Scientist: The target is the acyl carrier protein (ACP) from Micromonospora: MAEVVTRMAALLARVLEDPALAQEVTADTNLLLDLGIDSLHMITFLLAVEEEFDVEIDFESLDSIHLESVKAFCHFALDGDGR

The starting nanobody, numbered sequentially along its chain, is: QVQLVESGGALVQPGGSLRLSCAASGFTSSIIVYRWYRQAPGKEREWVAAIIVPIDRLTYEDSVKGRFTISRDDARNTVYLQMNSLKPEDTAVYYCAANPKDDLDGFLFGEGYAHWGQGTQVTVSS

Here is the predicted structure of the unmutated complex.
């Protein structure tokens, strides 16, 4: 979990062009409320996650509960695929 | 004011084809996603297909994969749904939905936040 959260933080820092996020993002960070992210940022982040972890994210299944924390998002994005 | 107008619905035989159109107007910012939904009589509305415009990602519900193709004409703010090998279970009212880039909730959560058209009836019957 800690390694995955660190990688997610690095992706968010890159996508939002805010290097400080690599240090500030935690497992409890809310992806909807804490980061000021818009639709294009979200799309770019989801693509970056797919590339980084070699997964396919089902954008149509994404819900607010999956974005309430980085931990919840990791479960959704990496869940059930054995990747 | 925002408008979406679906067209192209018709009565067709099983195995036939139709192309639906959805013309969008009145949006003040770029449309990020178009989605097609359908609703059969007595059933809940279901997602059919989507295109995420900035990355040109096309996604489909499993039962239509290989039969339906979504495409777009950005110059006309129009999205299309090419439906081939139509089956009786494809009978439904088809709705187009769209979300602009400044509507994160609409992009993420779709159905409850989208701008919707009036729908176009597709009937697949012998």
């Amino acid at each position: 979990m800690a390694e995955v959260v660190t990688r997610m933080a690095a992706l968010l820092a890159r996508v939002l062009e805010d290097p400080a996020l690599a240090q500030e993002v935690t497992a409890d960070t809310n992806l909807l409320l804490d980061l000021g992210i818009d639709s294009l940022h979200m799309i770019t982040f989801l693509l970056a996650v797919e590339e980084e972890f070699d997964v396919e994210i089902d954008f149509e299944s994404l819900d607010s509960i999956h974005l309430e924390s980085v931990k919840a998002f990791c479960h959704f994005a990496l869940d059930g695929d054995g990747r | 004011q925002v408008q979406l107008v679906e067209s192209g619905g018709a009565l067709v035989q099983p195995g036939g084809s139709l192309r639906l159109s959805c013309a969008a107007s009145g949006f003040t910012s770029s449309i990020i996603v178009y989605r097609w939904y359908r609703q059969a009589p007595g059933k809940e509305r279901e997602w059919v297909a989507a295109i995420i415009v900035p990355i040109d990602r096309l996604t489909y519900e499993d039962s239509v994969k290989g039969r339906f193709t979504i495409s777009r004409d950005d110059a006309r703010n129009t999205v299309y749904l090419q439906m081939n090998s139509l089956k009786p279970e494809d009978t439904a009212v088809y709705y187009c939905a769209a979300n602009p880039k400044d509507d994160l909730d609409g992009f993420l959560f779709g159905e409850g936040y989208a701008h919707w058209g009036q729908g176009t009836q597709v009937t697949v019957s012998s």

Colleague: All structures and binding outcomes here are computed, with nothing measured.

Scientist: What do R35S and F107M do to the nanobody?

Colleague: They are predicted to diminish binding. R35 in CDR1 loses the charge behind its salt bridge with target E60, while F107 in CDR3 gives up a ring that rests against target S39, M42, I43 and F59. The variant cannot be placed reliably on ACP, so its new contacts are unknown.

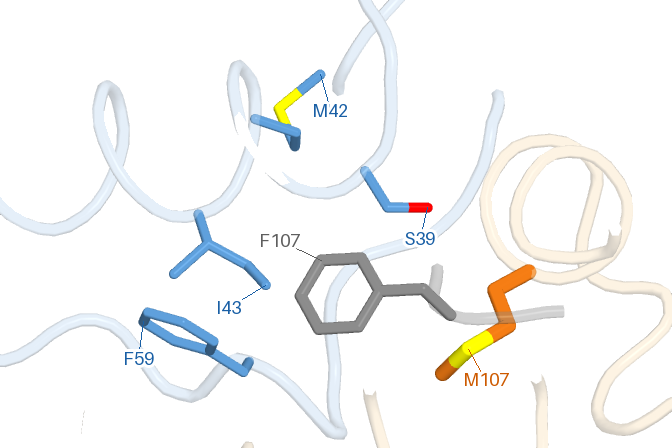
F107M overlaid on the earlier pose near target S39, M42, I43 and F59, with the old side chain gray, the new one orange and target residues blue. These views use one predicted model apiece and draw its polar contacts as dashes; only those that persist from model to model count as bonds in the text.

Scientist: Back on the starting design, what about R35S with I52N and R57W?

Colleague: Predicted affinity falls, and no dependable pose emerges. In CDR2, I52 originally touches target I43 and F59, hydrophobic neighbours that probably suit asparagine poorly. Replacing both arginines also removes the salt bridges to target E50 and E60. The starting design stays.

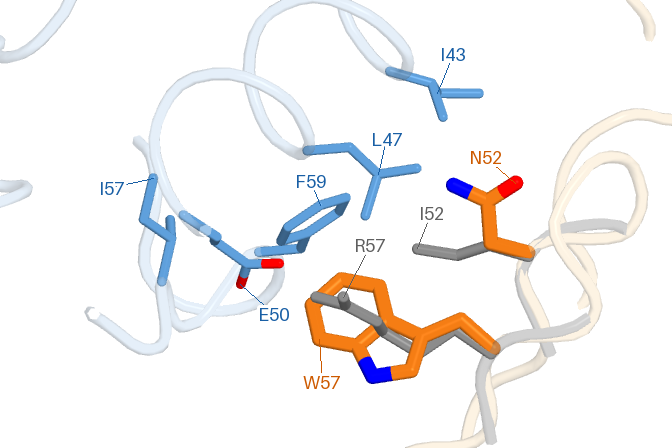
R57W and I52N overlaid on the earlier pose beside target I43, E50 and F59.

Scientist: And I55F, P100D, K101D and G112A?

Colleague: The modelled interaction gets stronger, making this the best design so far. F55 meets target I43 and L47 as isoleucine does, perhaps covering them more fully. Binder D100 and A112 have no stable contact, and position 101 loses its backbone hydrogen bond to target S39, but neighbouring D102 now bonds to that serine. Binder R57 also gains a hydrogen bond to the backbone of target I57. No single substitution can take the credit.

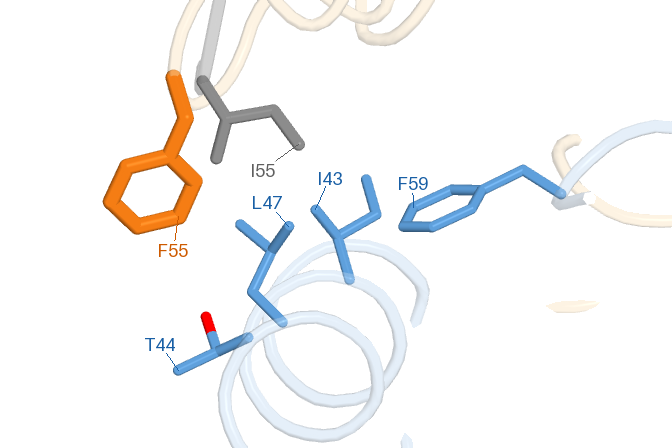
I55F beside target I43, T44, L47 and F59.

Scientist: With those carried forward, how do N99V, D101K and L104I fare?

Colleague: The variant is far inferior by the score and has no reliable pose. Beforehand, binder L104 touches target L32 and M42, D101 only grazes target S39, and N99 has no lasting contact. Those contacts do little to explain so large a drop.

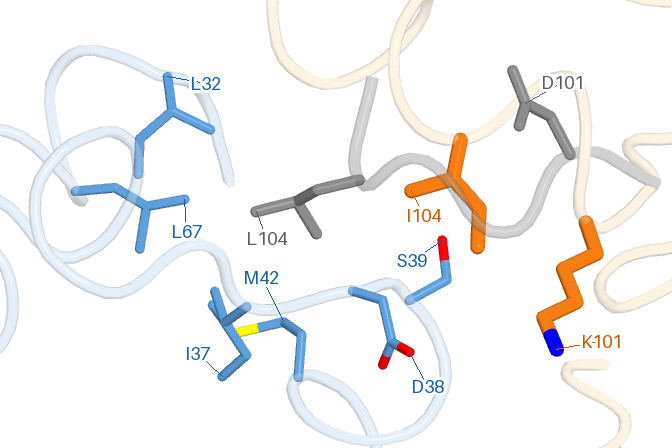
L104I and D101K overlaid on the earlier pose near target L32, D38, S39 and M42.

Scientist: What if D101K and L104I come with G110P instead?

Colleague: Predicted affinity rises sharply, and this becomes the best design so far. K101 forms a salt bridge with target D38, makes backbone hydrogen bonds with S39 and leans on L40. I104 keeps target L32 and M42 and adds D38 and S39, while binder F55 extends to target L40 and T44. P110 has no steady contact but may stiffen CDR3. The contrast with the previous variant could reflect keeping N99, adding P110, or both.

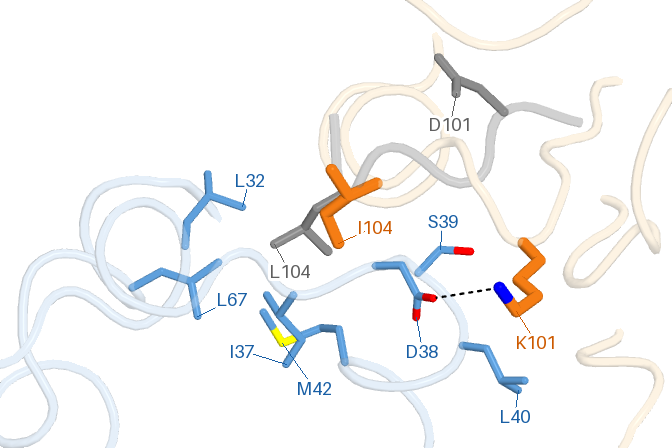
L104I and D101K among target L32, D38, S39, L40 and M42.

Scientist: From that design, what happens with F55I, I104L, L108F and P110G?

Colleague: The predicted effect is strongly negative. Binder position 55 loses target L40 and T44, though it gains F59, and position 104 loses target L32 and M42. F108 keeps target L62 but trades L32 and L67 for M42 and L46. The rearranged packing may fit less well, and glycine at 110 may loosen the loop.

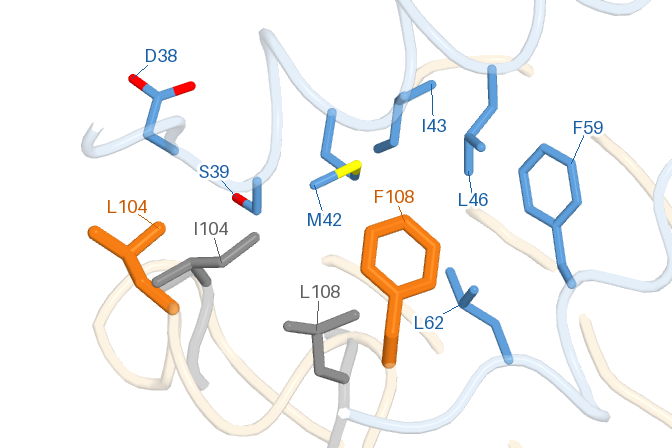
I104L and L108F near target D38, S39, M42, L46 and L62.

Scientist: How about I32Y, R57W and D100H?

Colleague: The modelled interaction gets much weaker, with no trustworthy pose. In the best design so far, binder I32 touches target L40, and D100 has a backbone hydrogen bond with target S39. Binder R57 pairs with target E50, bonds to the I57 backbone and lies along L47 and F59. Tryptophan offers surface but no charge, so it probably cannot fill all those roles.

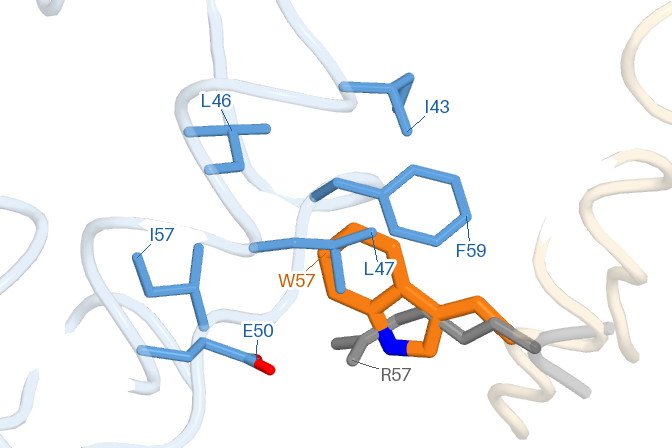
R57W beside target L47, E50, I57 and F59.

Scientist: What comes of I52L, R57F, K101Y and F107W?

Colleague: They are predicted to diminish binding greatly, and the variant's placement is uncertain. The aromatic replacements at 57 and 101 cannot form the salt bridges to target E50 and D38. Binder I52 and F107 both sit against target I43 and F59, so reshaping one while enlarging the other may also crowd that patch.

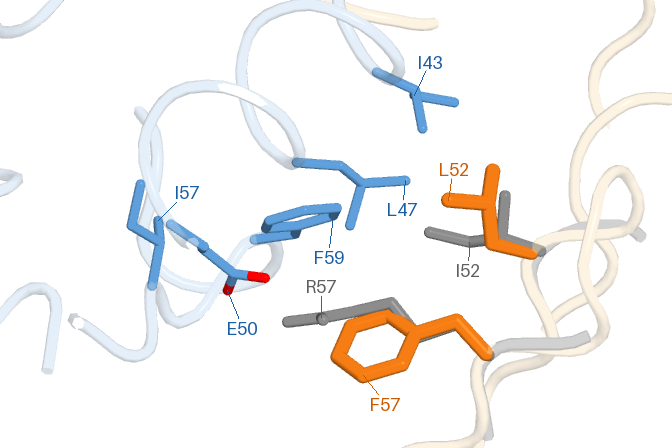
R57F and I52L overlaid on the earlier pose near target I43, L47, E50 and F59.

Scientist: And F55V, I104G and L108F?

Colleague: Predicted affinity falls steeply. V55 retains target I43 and L47 but misses L40 and T44. Without a side chain, G104 gives up its packing and makes only a backbone hydrogen bond to target S39. F108 picks up target D38 and M42 while losing L62, and binder K101 loses its salt bridge. The smaller residues probably leave too much hydrophobic surface uncovered.

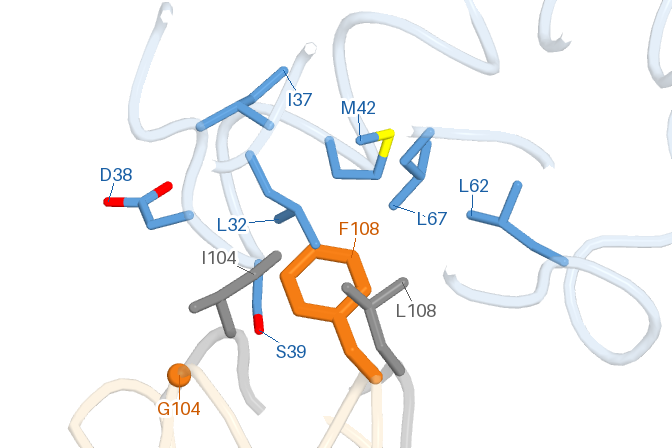
L108F and I104G among target L32, D38, S39, M42, L62 and L67.

Scientist: What do D105L and F109N do?

Colleague: They are predicted to boost binding, and both join the best design so far. Binder position 105 has no persistent contact before or after, and N109 loses the phenylalanine's contact with target S64. The contacts therefore don't explain the gain. Removing a negative charge may help against an acidic target, but that is conjecture.

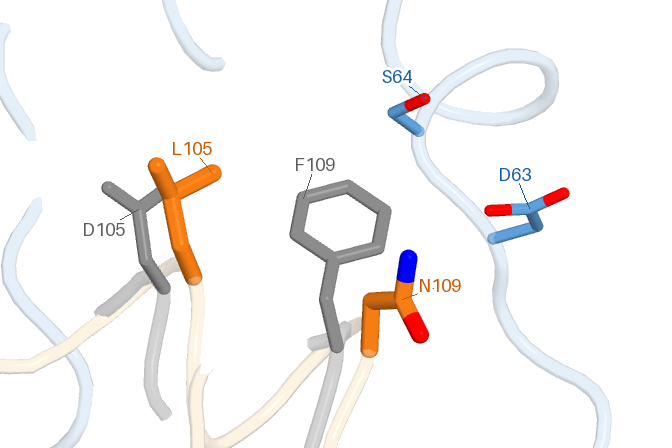
F109N and D105L with target D63 and S64.

Scientist: Building on that, what about R35M and D100Y?

Colleague: This variant is markedly inferior by the score. Neutral M35 no longer engages target E60. Y100 preserves the backbone hydrogen bond to target S39, but neighbouring K101 loses its salt bridge to target D38, and binder P54 and F55 come away from target L40. Losing both charge pairs is a plausible cause.

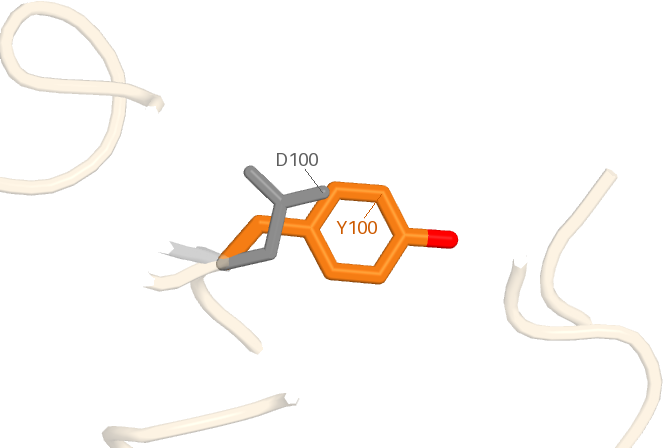
D100Y, with no target residue close enough to be drawn.

Scientist: How does CDR2 respond to P54Y and F55I?

Colleague: The modelled interaction becomes far weaker. Y54 touches target L40 just as proline does, but I55 holds only target I43 and L47, giving up L40 and T44. Binder K101 again loses its salt bridge, suggesting that changes in CDR2 can disturb how CDR3 sits.

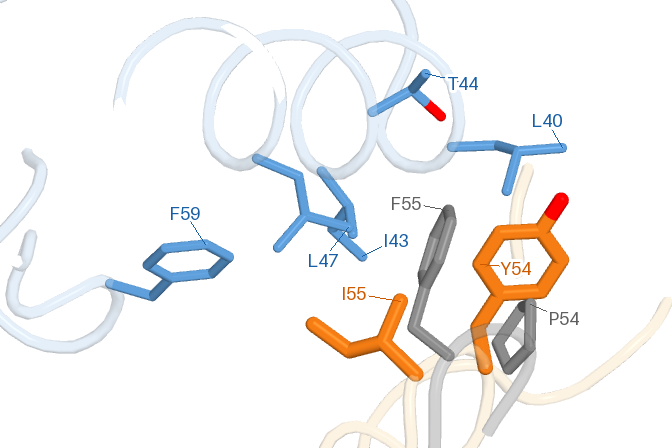
F55I and P54Y beside target L40, I43, T44 and L47.

Scientist: What is the result of R35E, F55Y, I104K and L108F?

Colleague: The predicted effect is heavily negative, and no pose is dependable. In the earlier arrangement, E35 would face the like charge of target E60, and K104 would bring a charge to hydrophobic target L32 and M42. Y55 would add a hydroxyl to a largely nonpolar contact, and F108 would add bulk near target L62 and L67. Any of these could contribute.

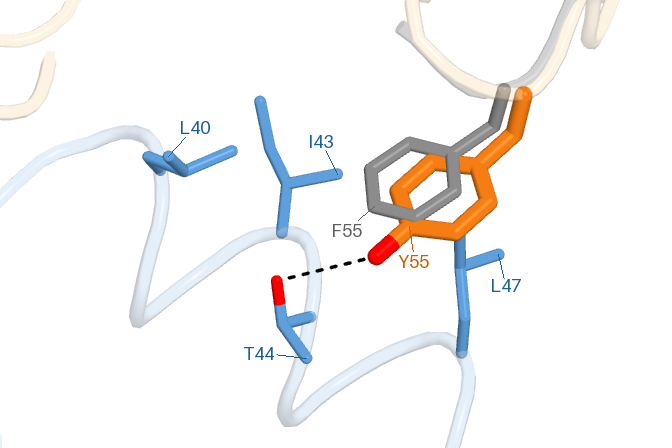
F55Y near target L40, I43, T44 and L47.

Scientist: And F55I, L108F and N109F?

Colleague: Predicted affinity drops a long way. F108 adds target M42 to the leucine's contacts, and F109 reaches target L32 and S64. However, binder F107 loses target M42 and L46, and I55 touches only target I43 and F59. The ring at 108 may compete with its neighbour, so added contacts need not mean a better fit.

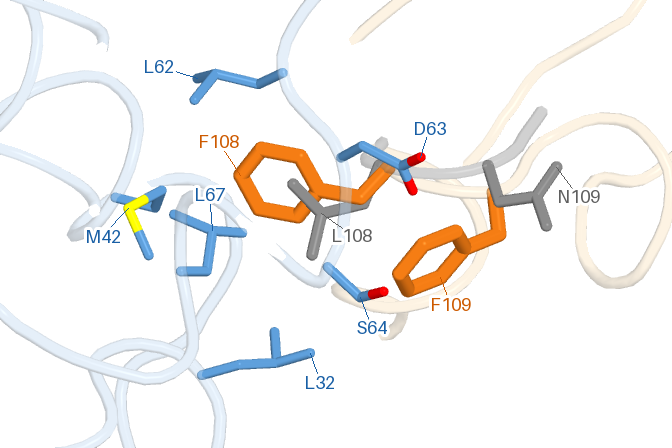
L108F and N109F among target L32, M42, L62, S64 and L67.

Scientist: What about F55I, I104L, N109F and E111S?

Colleague: By the score, the variant is far inferior. L104 adds target I37, F109 meets target L32, D63 and S64, and position 111 still has no stable contact. Meanwhile, I55 keeps only target L47 from the patch the phenylalanine covers, and binder L108 loses target L32. Those losses may outweigh the gains.

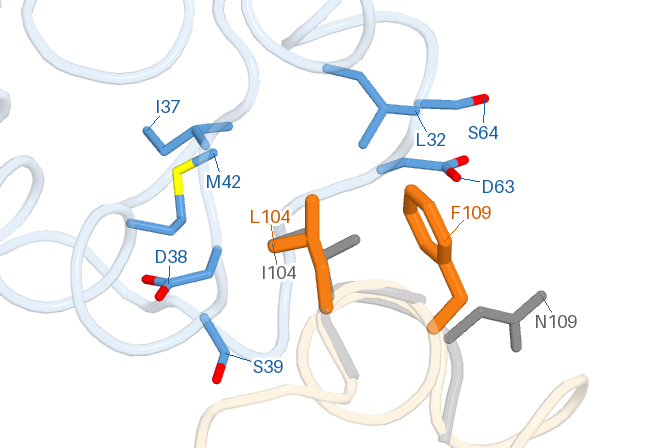
I104L and N109F near target L32, I37, M42, D63 and S64.

Scientist: How do F55I, K101E, I104L and L105D turn out?

Colleague: They are predicted to diminish binding substantially. E101 merely brushes target S39, losing the lysine's hydrogen bonds and salt bridge, and target D38 probably repels it. I55 again misses target L40 and T44. L104 adds target I37, while D105 restores a negative charge without making a lasting contact.

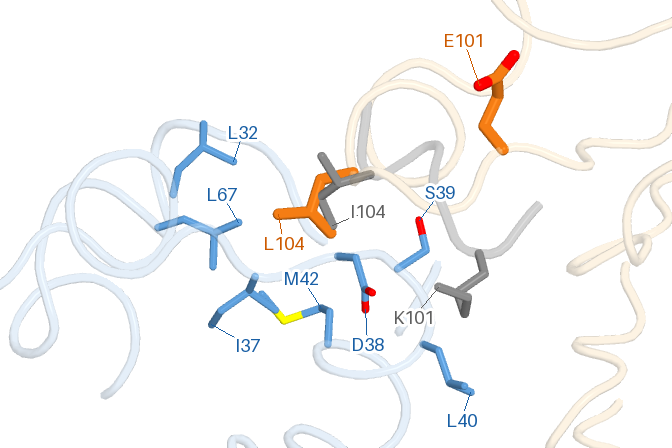
I104L and K101E among target I37, D38, S39, L40 and M42.

Scientist: What happens with R35N, P54M and I104W?

Colleague: The modelled interaction gets much weaker, leaving no reliable pose. N35 lacks the charge to pair with target E60, and M54 replaces a rigid proline beside target L40. Tryptophan may also be too large for the space I104 occupies against target L32, D38, S39 and M42.

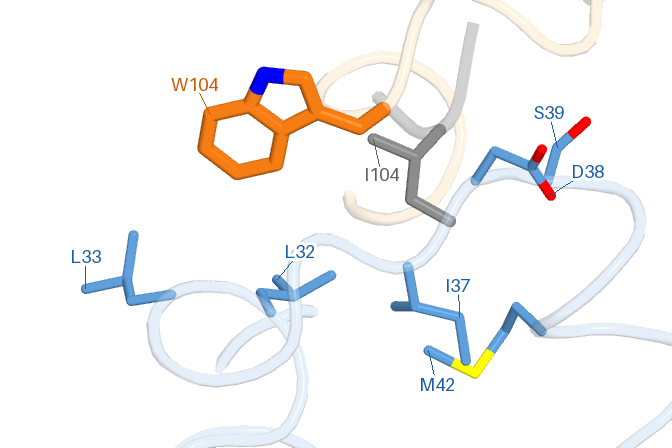
I104W overlaid on the earlier pose near target L32, D38, S39 and M42.

Scientist: Which design is best overall?

Colleague: The one carrying I55F, P100D, L104I, D105L, F109N, G110P and G112A, with position 101 back at its original lysine. It is far superior to the start by the score, and its interface is predicted with confidence: QVQLVESGGALVQPGGSLRLSCAASGFTSSIIVYRWYRQAPGKEREWVAAIIVPFDRLTYEDSVKGRFTISRDDARNTVYLQMNSLKPEDTAVYYCAANDKDDILGFLNPEAYAHWGQGTQVTVSS

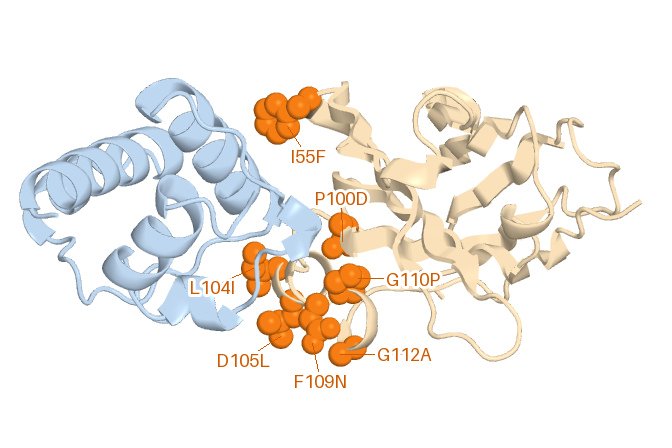
The whole final complex, with the target pale blue, the binder pale orange and side chains that differ from the start as orange spheres.

Scientist: So what does this target want from a binder?

Colleague: The predictions favor closely fitted hydrophobic side chains on ACP's helices, flanked by positive charges. Binder F55 spreads over target L40, I43, T44 and L47, while binder I52 and F107 share target I43 and F59. Medium-sized aliphatic residues suit binder positions 104 and 108, where isoleucine and leucine together cover target L32, M42, L62 and L67. Binder R35, R57 and K101 pair with target E60, E50 and D38, respectively, and binder residues 99 to 101 hold target S39 through hydrogen bonds.

Because the substitutions always come in groups, each position's role is an inference. Still, the predictions favor keeping all three positive charges and phenylalanine at 55, and avoiding phenylalanine at 108 or a tiny, charged or very bulky residue at 104.